# Fitting a nanobody to a bacterial regulator, one replacement at a time

The only tryptophan in this target stands on a strand at the floor of the binding site, a broad aromatic surface that a greasy side chain can cover. Around it lie a hydrophobic patch and, to one side, a loop rich in serine and acidic residues. The target is the nucleoside diphosphate kinase regulator from Bacteria, and the sequence shown may be one domain of it. The binder is a nanobody of 114 residues, numbered sequentially along the chain.

The structures and effects described here were all computed, none was measured, and they should be read as likely but unverified.

Target sequence: MIKRKIYITEKDKVKLRNLFGKTLGMSNNDLKSMKELLEEIERAEVMTDENIDETVITMNSTFVVEDINTHKEYDYTIVYPEFADSSKNKISILAPVGTALLGYKVGDIVEWSVPAGKRKFRIKEMLYQPEAAVKSLNKVK

Starting nanobody sequence: QVQLVESGGGLVQVGGSLRLSCVVSGSTISLYDIGWYRQAPGKRREMVADIATLDRTIYAGSVKGRFTISRDNAKKTSYLQMNNVKPEDTGVYYCRLLDLPPYWGQGTQVTVSS

The tryptophan is the target's Trp112. In the starting nanobody, Leu100 of the third binding loop (CDR3) lay against it and against the target's Val65, Tyr74, Tyr76 and Phe121. Leu98 covered Tyr76, Ser86 and Ile91. In the second loop (CDR2), Asp50 hydrogen-bonded to Ser86 and Arg56 held the backbone of Glu82 and Ala84. The first loop (CDR1) reached Met26, Asp30, Leu94 and Pro96. This nanobody was the first parent. Each design below was compared with the parent of its moment, and replaced it only if predicted to be better.

## 1. Leucine 31 to phenylalanine

Leu31, in CDR1, rested against the target's Met26, Asp30 and Leu94. The replacement kept a hydrophobic side chain but made it larger and aromatic.

The design was predicted to leave the stability of the complex essentially unchanged, so the parent stayed. Phe31 still met Met26 and Asp30 and added the target's Leu31 and Met34, but it gave up Leu94. Leu100 also lost its contact with Trp112. Gains and losses of similar, greasy character probably offset each other.

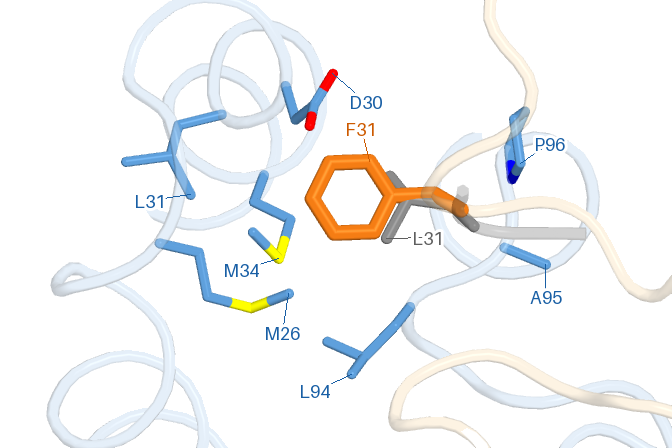
Leucine 31 to phenylalanine, with the old side chain in gray, the new one in orange and target residues, including Met26, Asp30, Met34 and Leu94, in blue. Throughout, dashed lines are the polar contacts of just the one model drawn; some don't hold up in repeat predictions, and the text doesn't count them.

## 2. Aspartate 33 to serine and aspartate 50 to isoleucine

Asp33, in CDR1, only brushed the target's Ala84, Ser86 and Lys90. Asp50, in CDR2, made a hydrogen bond to Ser86. One replacement shortened an acid to a small polar residue; the other exchanged an acid for a hydrocarbon.

Together they were predicted to destabilize the complex strongly, and the parent was kept. The model no longer placed the binder reliably, so no new contacts can be described. Isoleucine cannot hydrogen-bond through its side chain, which may have cost the link to Ser86, but the pair does not show which replacement did the harm.

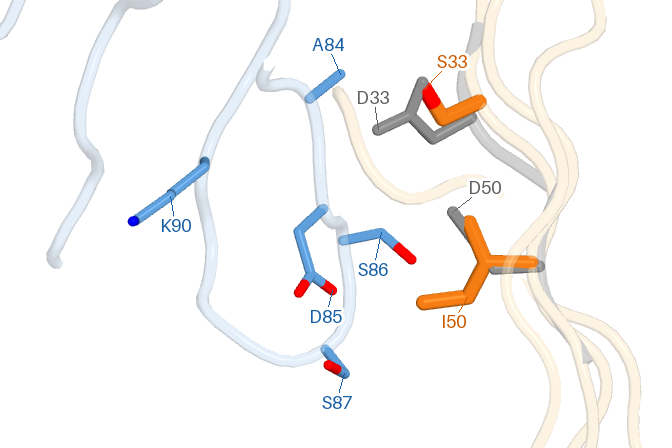
Aspartate 33 to serine and aspartate 50 to isoleucine, laid onto the earlier design's pose near target residues Ala84, Asp85, Ser86, Ser87 and Lys90.

## 3. Arginine 56 to tyrosine and isoleucine 58 to tyrosine

Both positions lie in CDR2. Arg56 hydrogen-bonded to the backbone of the target's Glu82 and Ala84 and lay along Glu82, while Ile58 rested on Asp85. The design put an aromatic ring at each.

The complex was predicted to be neither stabilized nor destabilized to any clear degree, and the parent remained in place. Tyr56 covered Pro81 and Glu82 without the arginine's hydrogen bonds, and Tyr58 found no lasting partner. Asp50 gained a hydrogen bond to the backbone of Ser86, whereas Pro102 lost Tyr74. The ring at 56 may have replaced polar contacts with surface contact.

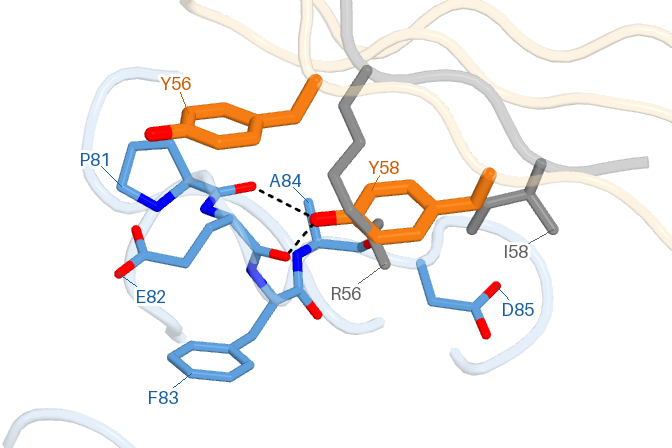
Arginine 56 to tyrosine and isoleucine 58 to tyrosine, beside target residues Pro81, Glu82, Phe83, Ala84 and Asp85.

## 4. Aspartate 99 to glutamate and tyrosine 103 to isoleucine

In CDR3, the backbone of Asp99 hydrogen-bonded to the target's Tyr76, and Tyr103 hydrogen-bonded to Arg119. The first replacement lengthened an acid; the second removed a polar aromatic group.

Again the predicted stability of the complex hardly moved, and the parent was retained. Glu99 kept the backbone bond to Tyr76 and also reached Trp112. Ile103 lost the bond to Arg119 and merely grazed Pro115. Because a backbone bond does not depend directly on side-chain identity, its survival is a plausible reason for the tolerance at 99.

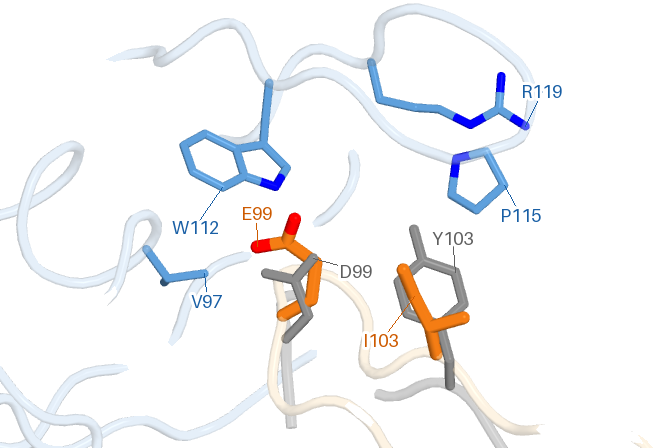
Aspartate 99 to glutamate and tyrosine 103 to isoleucine, with target residues Val97, Trp112, Pro115 and Arg119.

## 5. Aspartate 50 to tyrosine

This design returned to Asp50 alone, still hydrogen-bonded to the target's Ser86 in the parent. Tyrosine can also form hydrogen bonds, but it is uncharged and much larger.

The single replacement was predicted to destabilize the complex strongly, so the parent went forward unaltered. No trustworthy placement of the binder emerged. The likely reason is that the site beside Ser86 suits a compact acid better than a bulky ring.

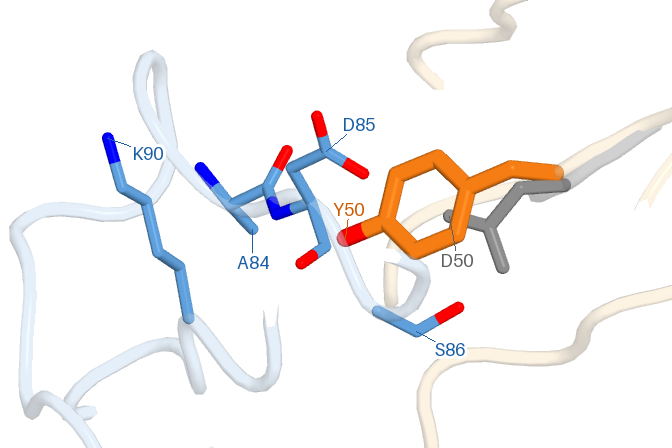
Aspartate 50 to tyrosine, laid onto the earlier design's pose near target residues Ala84, Asp85, Ser86 and Lys90.

## 6. Aspartate 33 to asparagine and threonine 53 to serine

Asp33 made only glancing contact with the target's Ala84, Ser86 and Lys90. Thr53, in CDR2, hydrogen-bonded to Ser92 and touched Leu94. The design removed a charge at 33 while keeping its size and polarity, and trimmed a methyl group at 53.

The pair was predicted to stabilize the complex, and this design became the new parent. Asn33 settled against Ser86, and Ser53 kept the hydrogen bond to Ser92 but not the contact with Leu94. Elsewhere, Leu98 reached Asn89 and Leu100 reached Val97. Losing a negative charge near the acidic loop may have helped, though the two replacements were not separated.

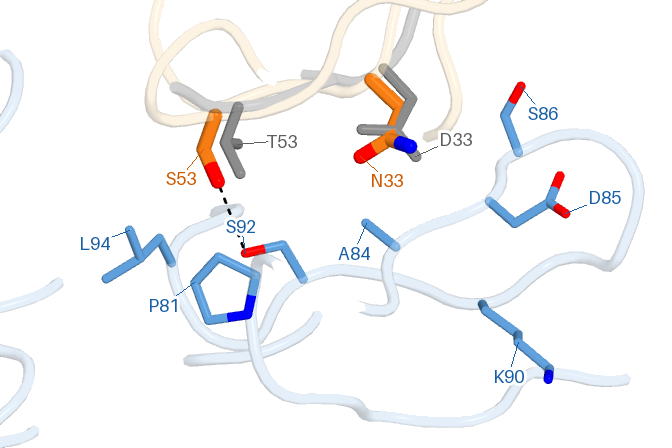
Aspartate 33 to asparagine and threonine 53 to serine, with target residues Pro81, Ala84, Asp85, Ser86, Lys90, Ser92 and Leu94.

## 7. Asparagine 33 to histidine and glycine 35 to glutamine

In the new parent, Asn33 lay against the target's Ser86, and Gly35, also in CDR1, came only marginally close to it. Both replacements brought larger polar side chains.

They were predicted to leave the complex about as stable as before, and the parent held its place. His33 contacted Ser86 and Ile91 and hydrogen-bonded to the backbone of Ser92; Gln35 hydrogen-bonded to Ser86. Arg56 added Phe83 and Ala84, and Asp99 bonded to Trp112. In exchange, Arg96 lost its hydrogen bonds to the Ser86 backbone and to Asn89, and Leu98 lost Ser86. New polar contacts had probably been paid for with old ones.

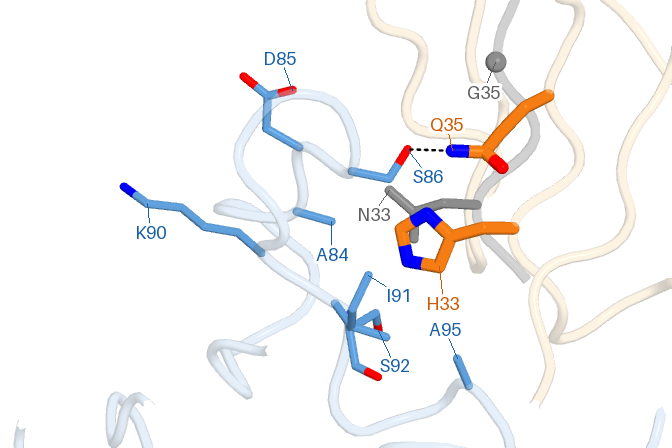
Asparagine 33 to histidine and glycine 35 to glutamine, with target residues Ala84, Asp85, Ser86, Lys90, Ile91, Ser92 and Ala95.

## 8. Leucine 54 to arginine and leucine 100 to tyrosine

Leu54, in CDR2, nestled among the target's Thr23, Met26, Pro81 and Leu94. Leu100 covered Val65, Tyr74, Tyr76, Val97 and Phe121. One replacement introduced a positive charge, the other a polar ring.

The design was predicted to destabilize the complex strongly, leaving the parent as it was. The binder could not be placed with confidence. Charge and polarity put into two largely hydrophobic settings are a reasonable explanation, but the share of each is unknown.

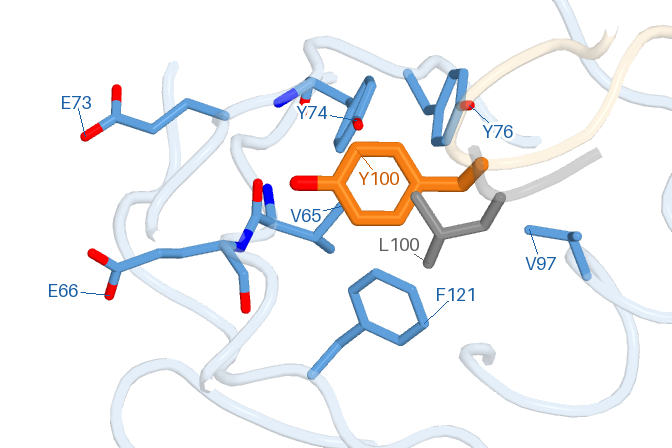
Leucine 100 to tyrosine, laid onto the earlier design's pose among target residues Val65, Glu66, Glu73, Tyr74, Tyr76, Val97 and Phe121.

## 9. Glycine 26 to alanine and proline 101 to aspartate

Gly26, at the edge of CDR1, scarcely met the target's Pro115. Pro101, in CDR3, rested on Tyr74. The aspartate brought a negative charge within reach of basic target residues.

Even so, the design was predicted to destabilize the complex, and the parent was not replaced. Asp101 formed salt bridges with Lys72 and Arg119 and a hydrogen bond to Tyr74, while Ala26 touched nothing steadily. Tyr32 gained Pro115, Asp99 gained Val114, and Arg96 exchanged its bonds to the Ser86 backbone and Asn89 for one to the Ser86 side chain. Met47 lost Ser87. These contacts do not clearly explain the decline.

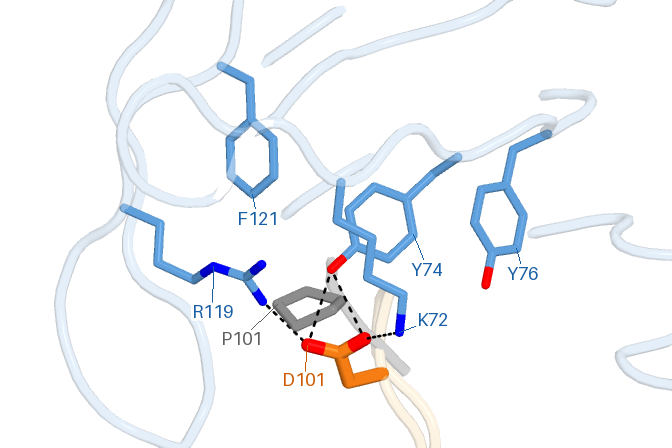
Proline 101 to aspartate, with target residues Lys72, Tyr74, Tyr76, Arg119 and Phe121.

## 10. Leucine 100 to phenylalanine

Here Leu100 changed alone. It touched the target's Val65, Tyr74, Tyr76, Val97 and Phe121, and phenylalanine offered a larger, still hydrophobic surface.

The replacement was predicted to destabilize the complex, and the parent continued. Phe100 met exactly the same five residues; the only listed loss was Leu98's contact with Asn89. The larger ring may simply have fitted less comfortably, since the contacts themselves show little difference.

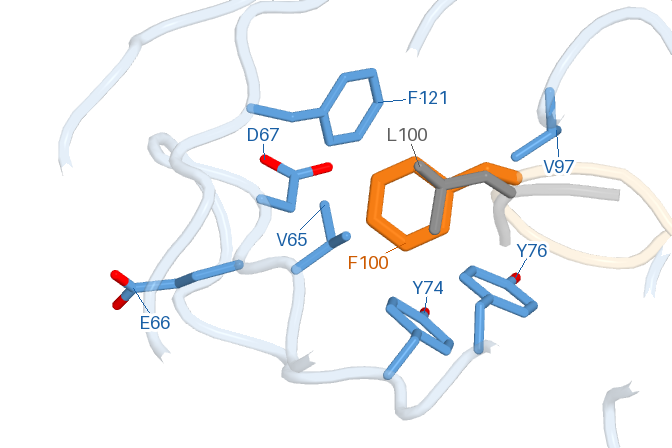
Leucine 100 to phenylalanine, among target residues Val65, Glu66, Asp67, Tyr74, Tyr76, Val97 and Phe121.

## 11. Aspartate 99 to methionine

Asp99 gave a backbone hydrogen bond to the target's Tyr76, and its side chain lay near Val97. Methionine removed the charge entirely.

No meaningful shift in the stability of the complex was predicted, and the parent was kept. Met99 preserved the backbone bond but not the contact with Val97. As with glutamate, the retained backbone link probably mattered more than the side chain's charge.

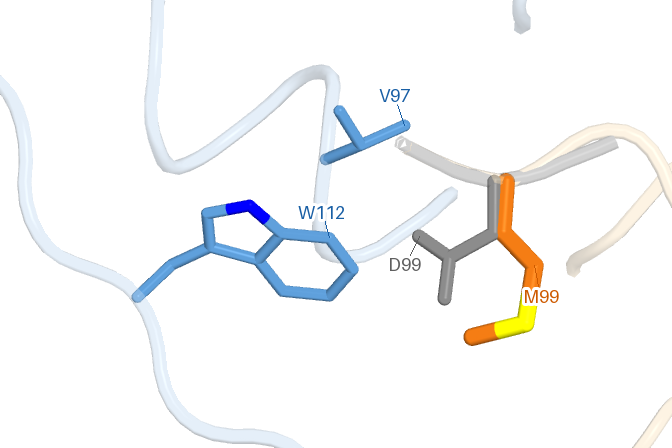
Aspartate 99 to methionine, with target residues Val97 and Trp112.

## 12. Tyrosine 32 to isoleucine

Tyr32, in CDR1, lay against the target's Pro96. The replacement exchanged a large ring with a hydroxyl group for a smaller, purely hydrophobic side chain.

On its own it was predicted to stabilize the complex, and the design became the parent. Ile32 nevertheless had no steady contact with the target in this model, so the contacts do not account for the gain.

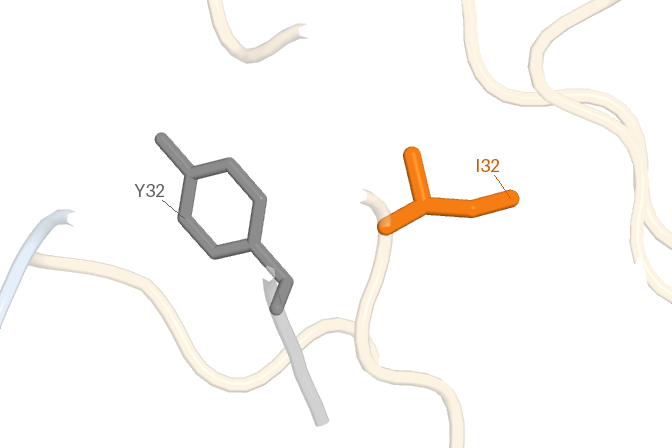
Tyrosine 32 to isoleucine, with the old binder laid onto the new pose and no target residue close enough to be drawn.

## 13. Serine 30 to leucine and proline 101 to glutamate

Ser30, in CDR1, hydrogen-bonded to the target's Asp30, and Pro101 touched Tyr74 and Arg119. The design exchanged a small polar residue for a greasy one and placed an acid in CDR3.

It was predicted to destabilize the complex, so the parent persisted. Leu30 moved against Asn29, while Glu101 kept Tyr74, hydrogen-bonded to it and formed a salt bridge with Arg119. Ile29 gained Pro115, Ile32 gained Ala95 and Asp99 gained Trp112. Against this, Tyr37 lost its hydrogen bond to Ser86, Arg96 its bond to Asn89, and Leu98 its contact with Ser86. The lost polar links may have outweighed the new charge pair.

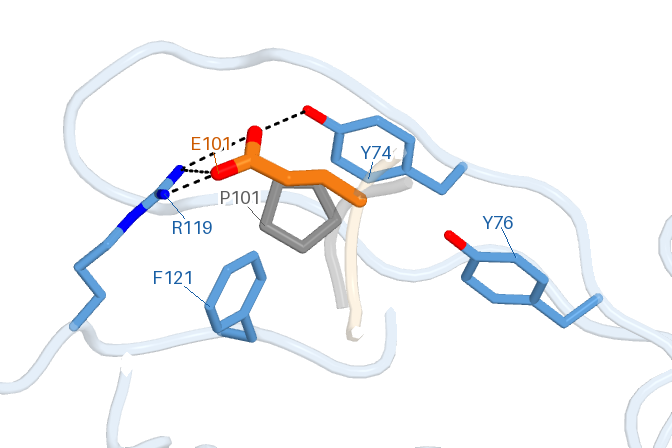
Proline 101 to glutamate, with target residues Tyr74, Tyr76, Arg119 and Phe121.

## 14. Threonine 28 to glycine and glycine 35 to aspartate

Thr28 and Gly35, both in CDR1, made only passing contact with the target, at Ser113 and Ser86 respectively. The design removed one side chain and added a charged one.

The complex was predicted to be destabilized, and the parent carried on. Gly28 had no steady contact, and Asp35 only skimmed Ser86 and Ser87. Ser30 gained Pro96 and Ile32 gained Ala95, but the hydrogen bonds from Tyr37 to Ser86 and from Arg96 to Asn89 disappeared. Their loss is a possible reason, without showing which replacement caused it.

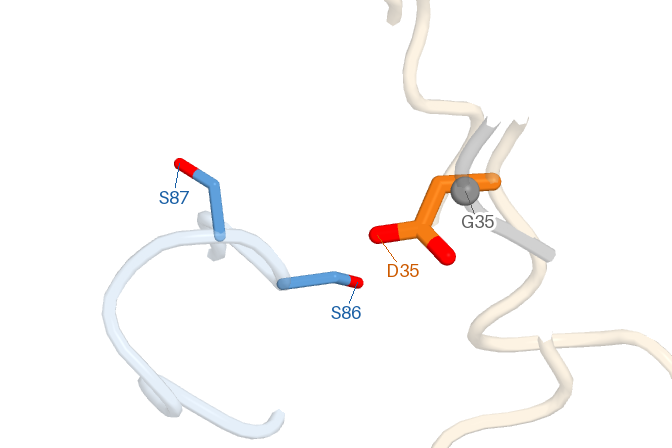
Glycine 35 to aspartate, with target residues Ser86 and Ser87.

## 15. Asparagine 33 to isoleucine and leucine 100 to isoleucine

In this parent Asn33 came only lightly near the target's Ala95. Leu100 covered Val65, Tyr76, Val97, Trp112 and Phe121, and its backbone hydrogen-bonded to Trp112. Both replacements introduced a branched hydrocarbon.

Together they were predicted to destabilize the complex strongly, and the parent was unchanged. Ile100 kept all five hydrophobic neighbors and added the target's Leu101, but the backbone bond to Trp112 was gone. Ile33 grazed Ser86 and Ser92, and Gln1 gained Pro115. The missing bond is one likely contributor; losing polarity at 33 may be another.

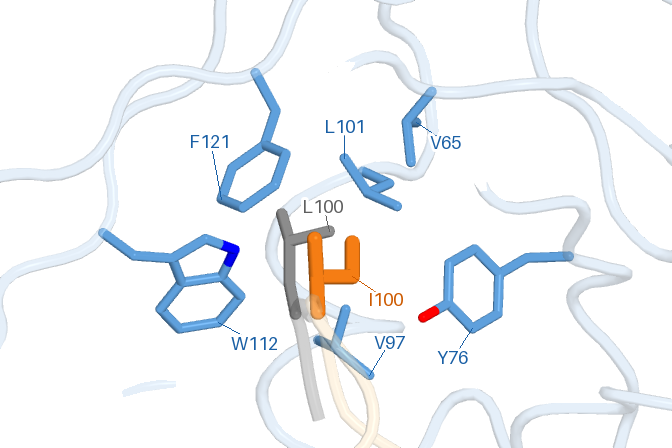
Leucine 100 to isoleucine, with target residues Val65, Tyr76, Val97, Leu101, Trp112 and Phe121.

## 16. Isoleucine 29 to valine and leucine 100 to isoleucine

The same CDR3 replacement now came with a slight trimming of Ile29, a CDR1 residue that only grazed the target's Pro96. Leu100 had the contacts just described.

The pair was predicted to destabilize the complex, and the parent stood. Ile100 kept Tyr76, Val97 and Phe121 but lost Val65, Trp112 and the backbone bond to Trp112. Val29 skimmed Pro115 instead. Reduced hydrophobic contact around 100 is the likelier cause, although position 29 changed too.

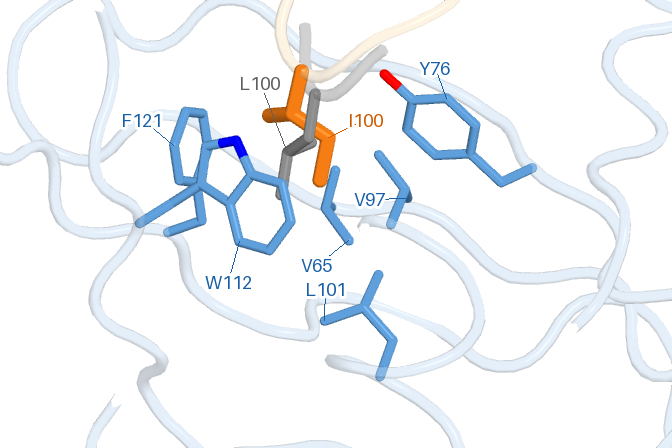
Leucine 100 to isoleucine in the design that also changed position 29, with target residues Val65, Tyr76, Val97, Leu101, Trp112 and Phe121.

## 17. Isoleucine 34 to methionine and arginine 96 to histidine

Ile34, in CDR1, had no steady contact with the target. Arg96, in CDR3, hydrogen-bonded to the backbone of Ser86 and to Asn89. The design left 34 hydrophobic and made 96 smaller and less strongly basic.

It was predicted to stabilize the complex, and it became the new parent. Met34 still touched nothing on the target, and His96 only lightly approached Ser86. The visible contacts had diminished, so they do not explain the improvement, nor can it be assigned to either replacement.

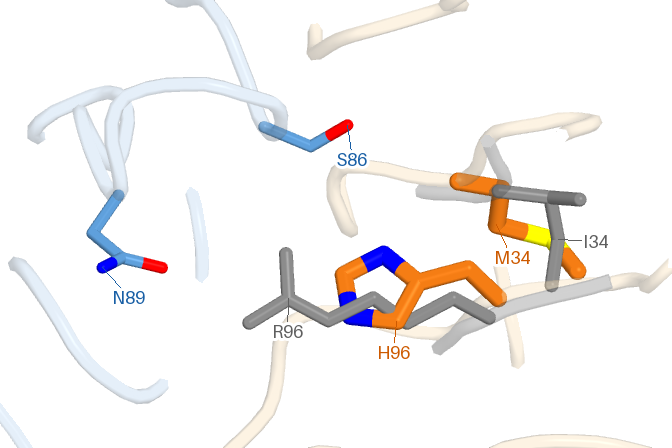
Isoleucine 34 to methionine and arginine 96 to histidine, with target residues Ser86 and Asn89.

## The best design

This last parent was the best design overall, predicted to stabilize the complex by a large margin over the starting nanobody. It carried isoleucine 32, asparagine 33, methionine 34, serine 53 and histidine 96.

Final nanobody sequence: QVQLVESGGGLVQVGGSLRLSCVVSGSTISLINMGWYRQAPGKRREMVADIASLDRTIYAGSVKGRFTISRDNAKKTSYLQMNNVKPEDTGVYYCHLLDLPPYWGQGTQVTVSS

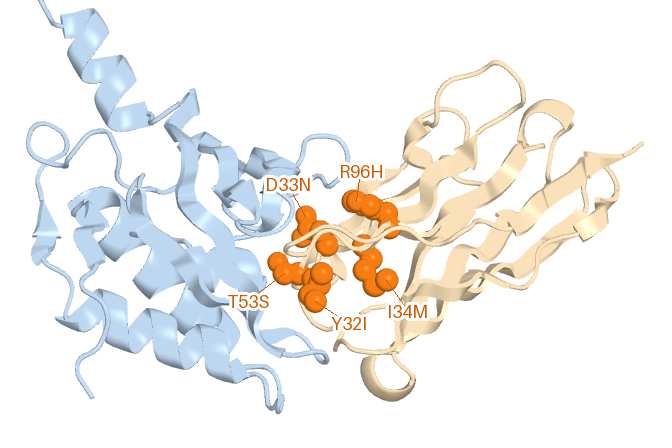
The whole final complex, with the target in pale blue, the binder in pale orange and the side chains that differ from the start as orange spheres.

## What this target wants from a binder

The predictions favor a hydrophobic CDR3 center. Leucine is the preferred residue at 100, where it covers the target's Val65, Tyr76, Val97 and Phe121 while its backbone bonds to Trp112. Phenylalanine alone was predicted to be worse; tyrosine and isoleucine also failed, but in company. Leu98 supports this center, and proline is the safer choice at 101, since both acids tried there came in unfavorable pairs despite their salt bridges.

Beside the serine-rich loop, position 50 needs a compact acid that can bond to Ser86, even though the target's Asp85 is close and also negative. Tyrosine there was strongly unfavorable by itself. At 33, asparagine is favored and histidine looked tolerable, while serine and isoleucine appeared only in poor combinations. Serine at 53 kept the bond to Ser92, and Leu54 suits its greasy pocket; a charge there is best avoided, though arginine was never tested alone.

Isoleucine at 32 has the clearest support among the gains, because it was tested singly. Histidine at 96 and methionine at 34 are favored only as a pair. Positions 31 and 99 tolerated change, and 56, 58 and 103 did so within pairs, so these are reasonable places to explore. Above all, a new contact is not proof of a better design: several replacements gained salt bridges or hydrogen bonds and were still predicted to be no better, or worse.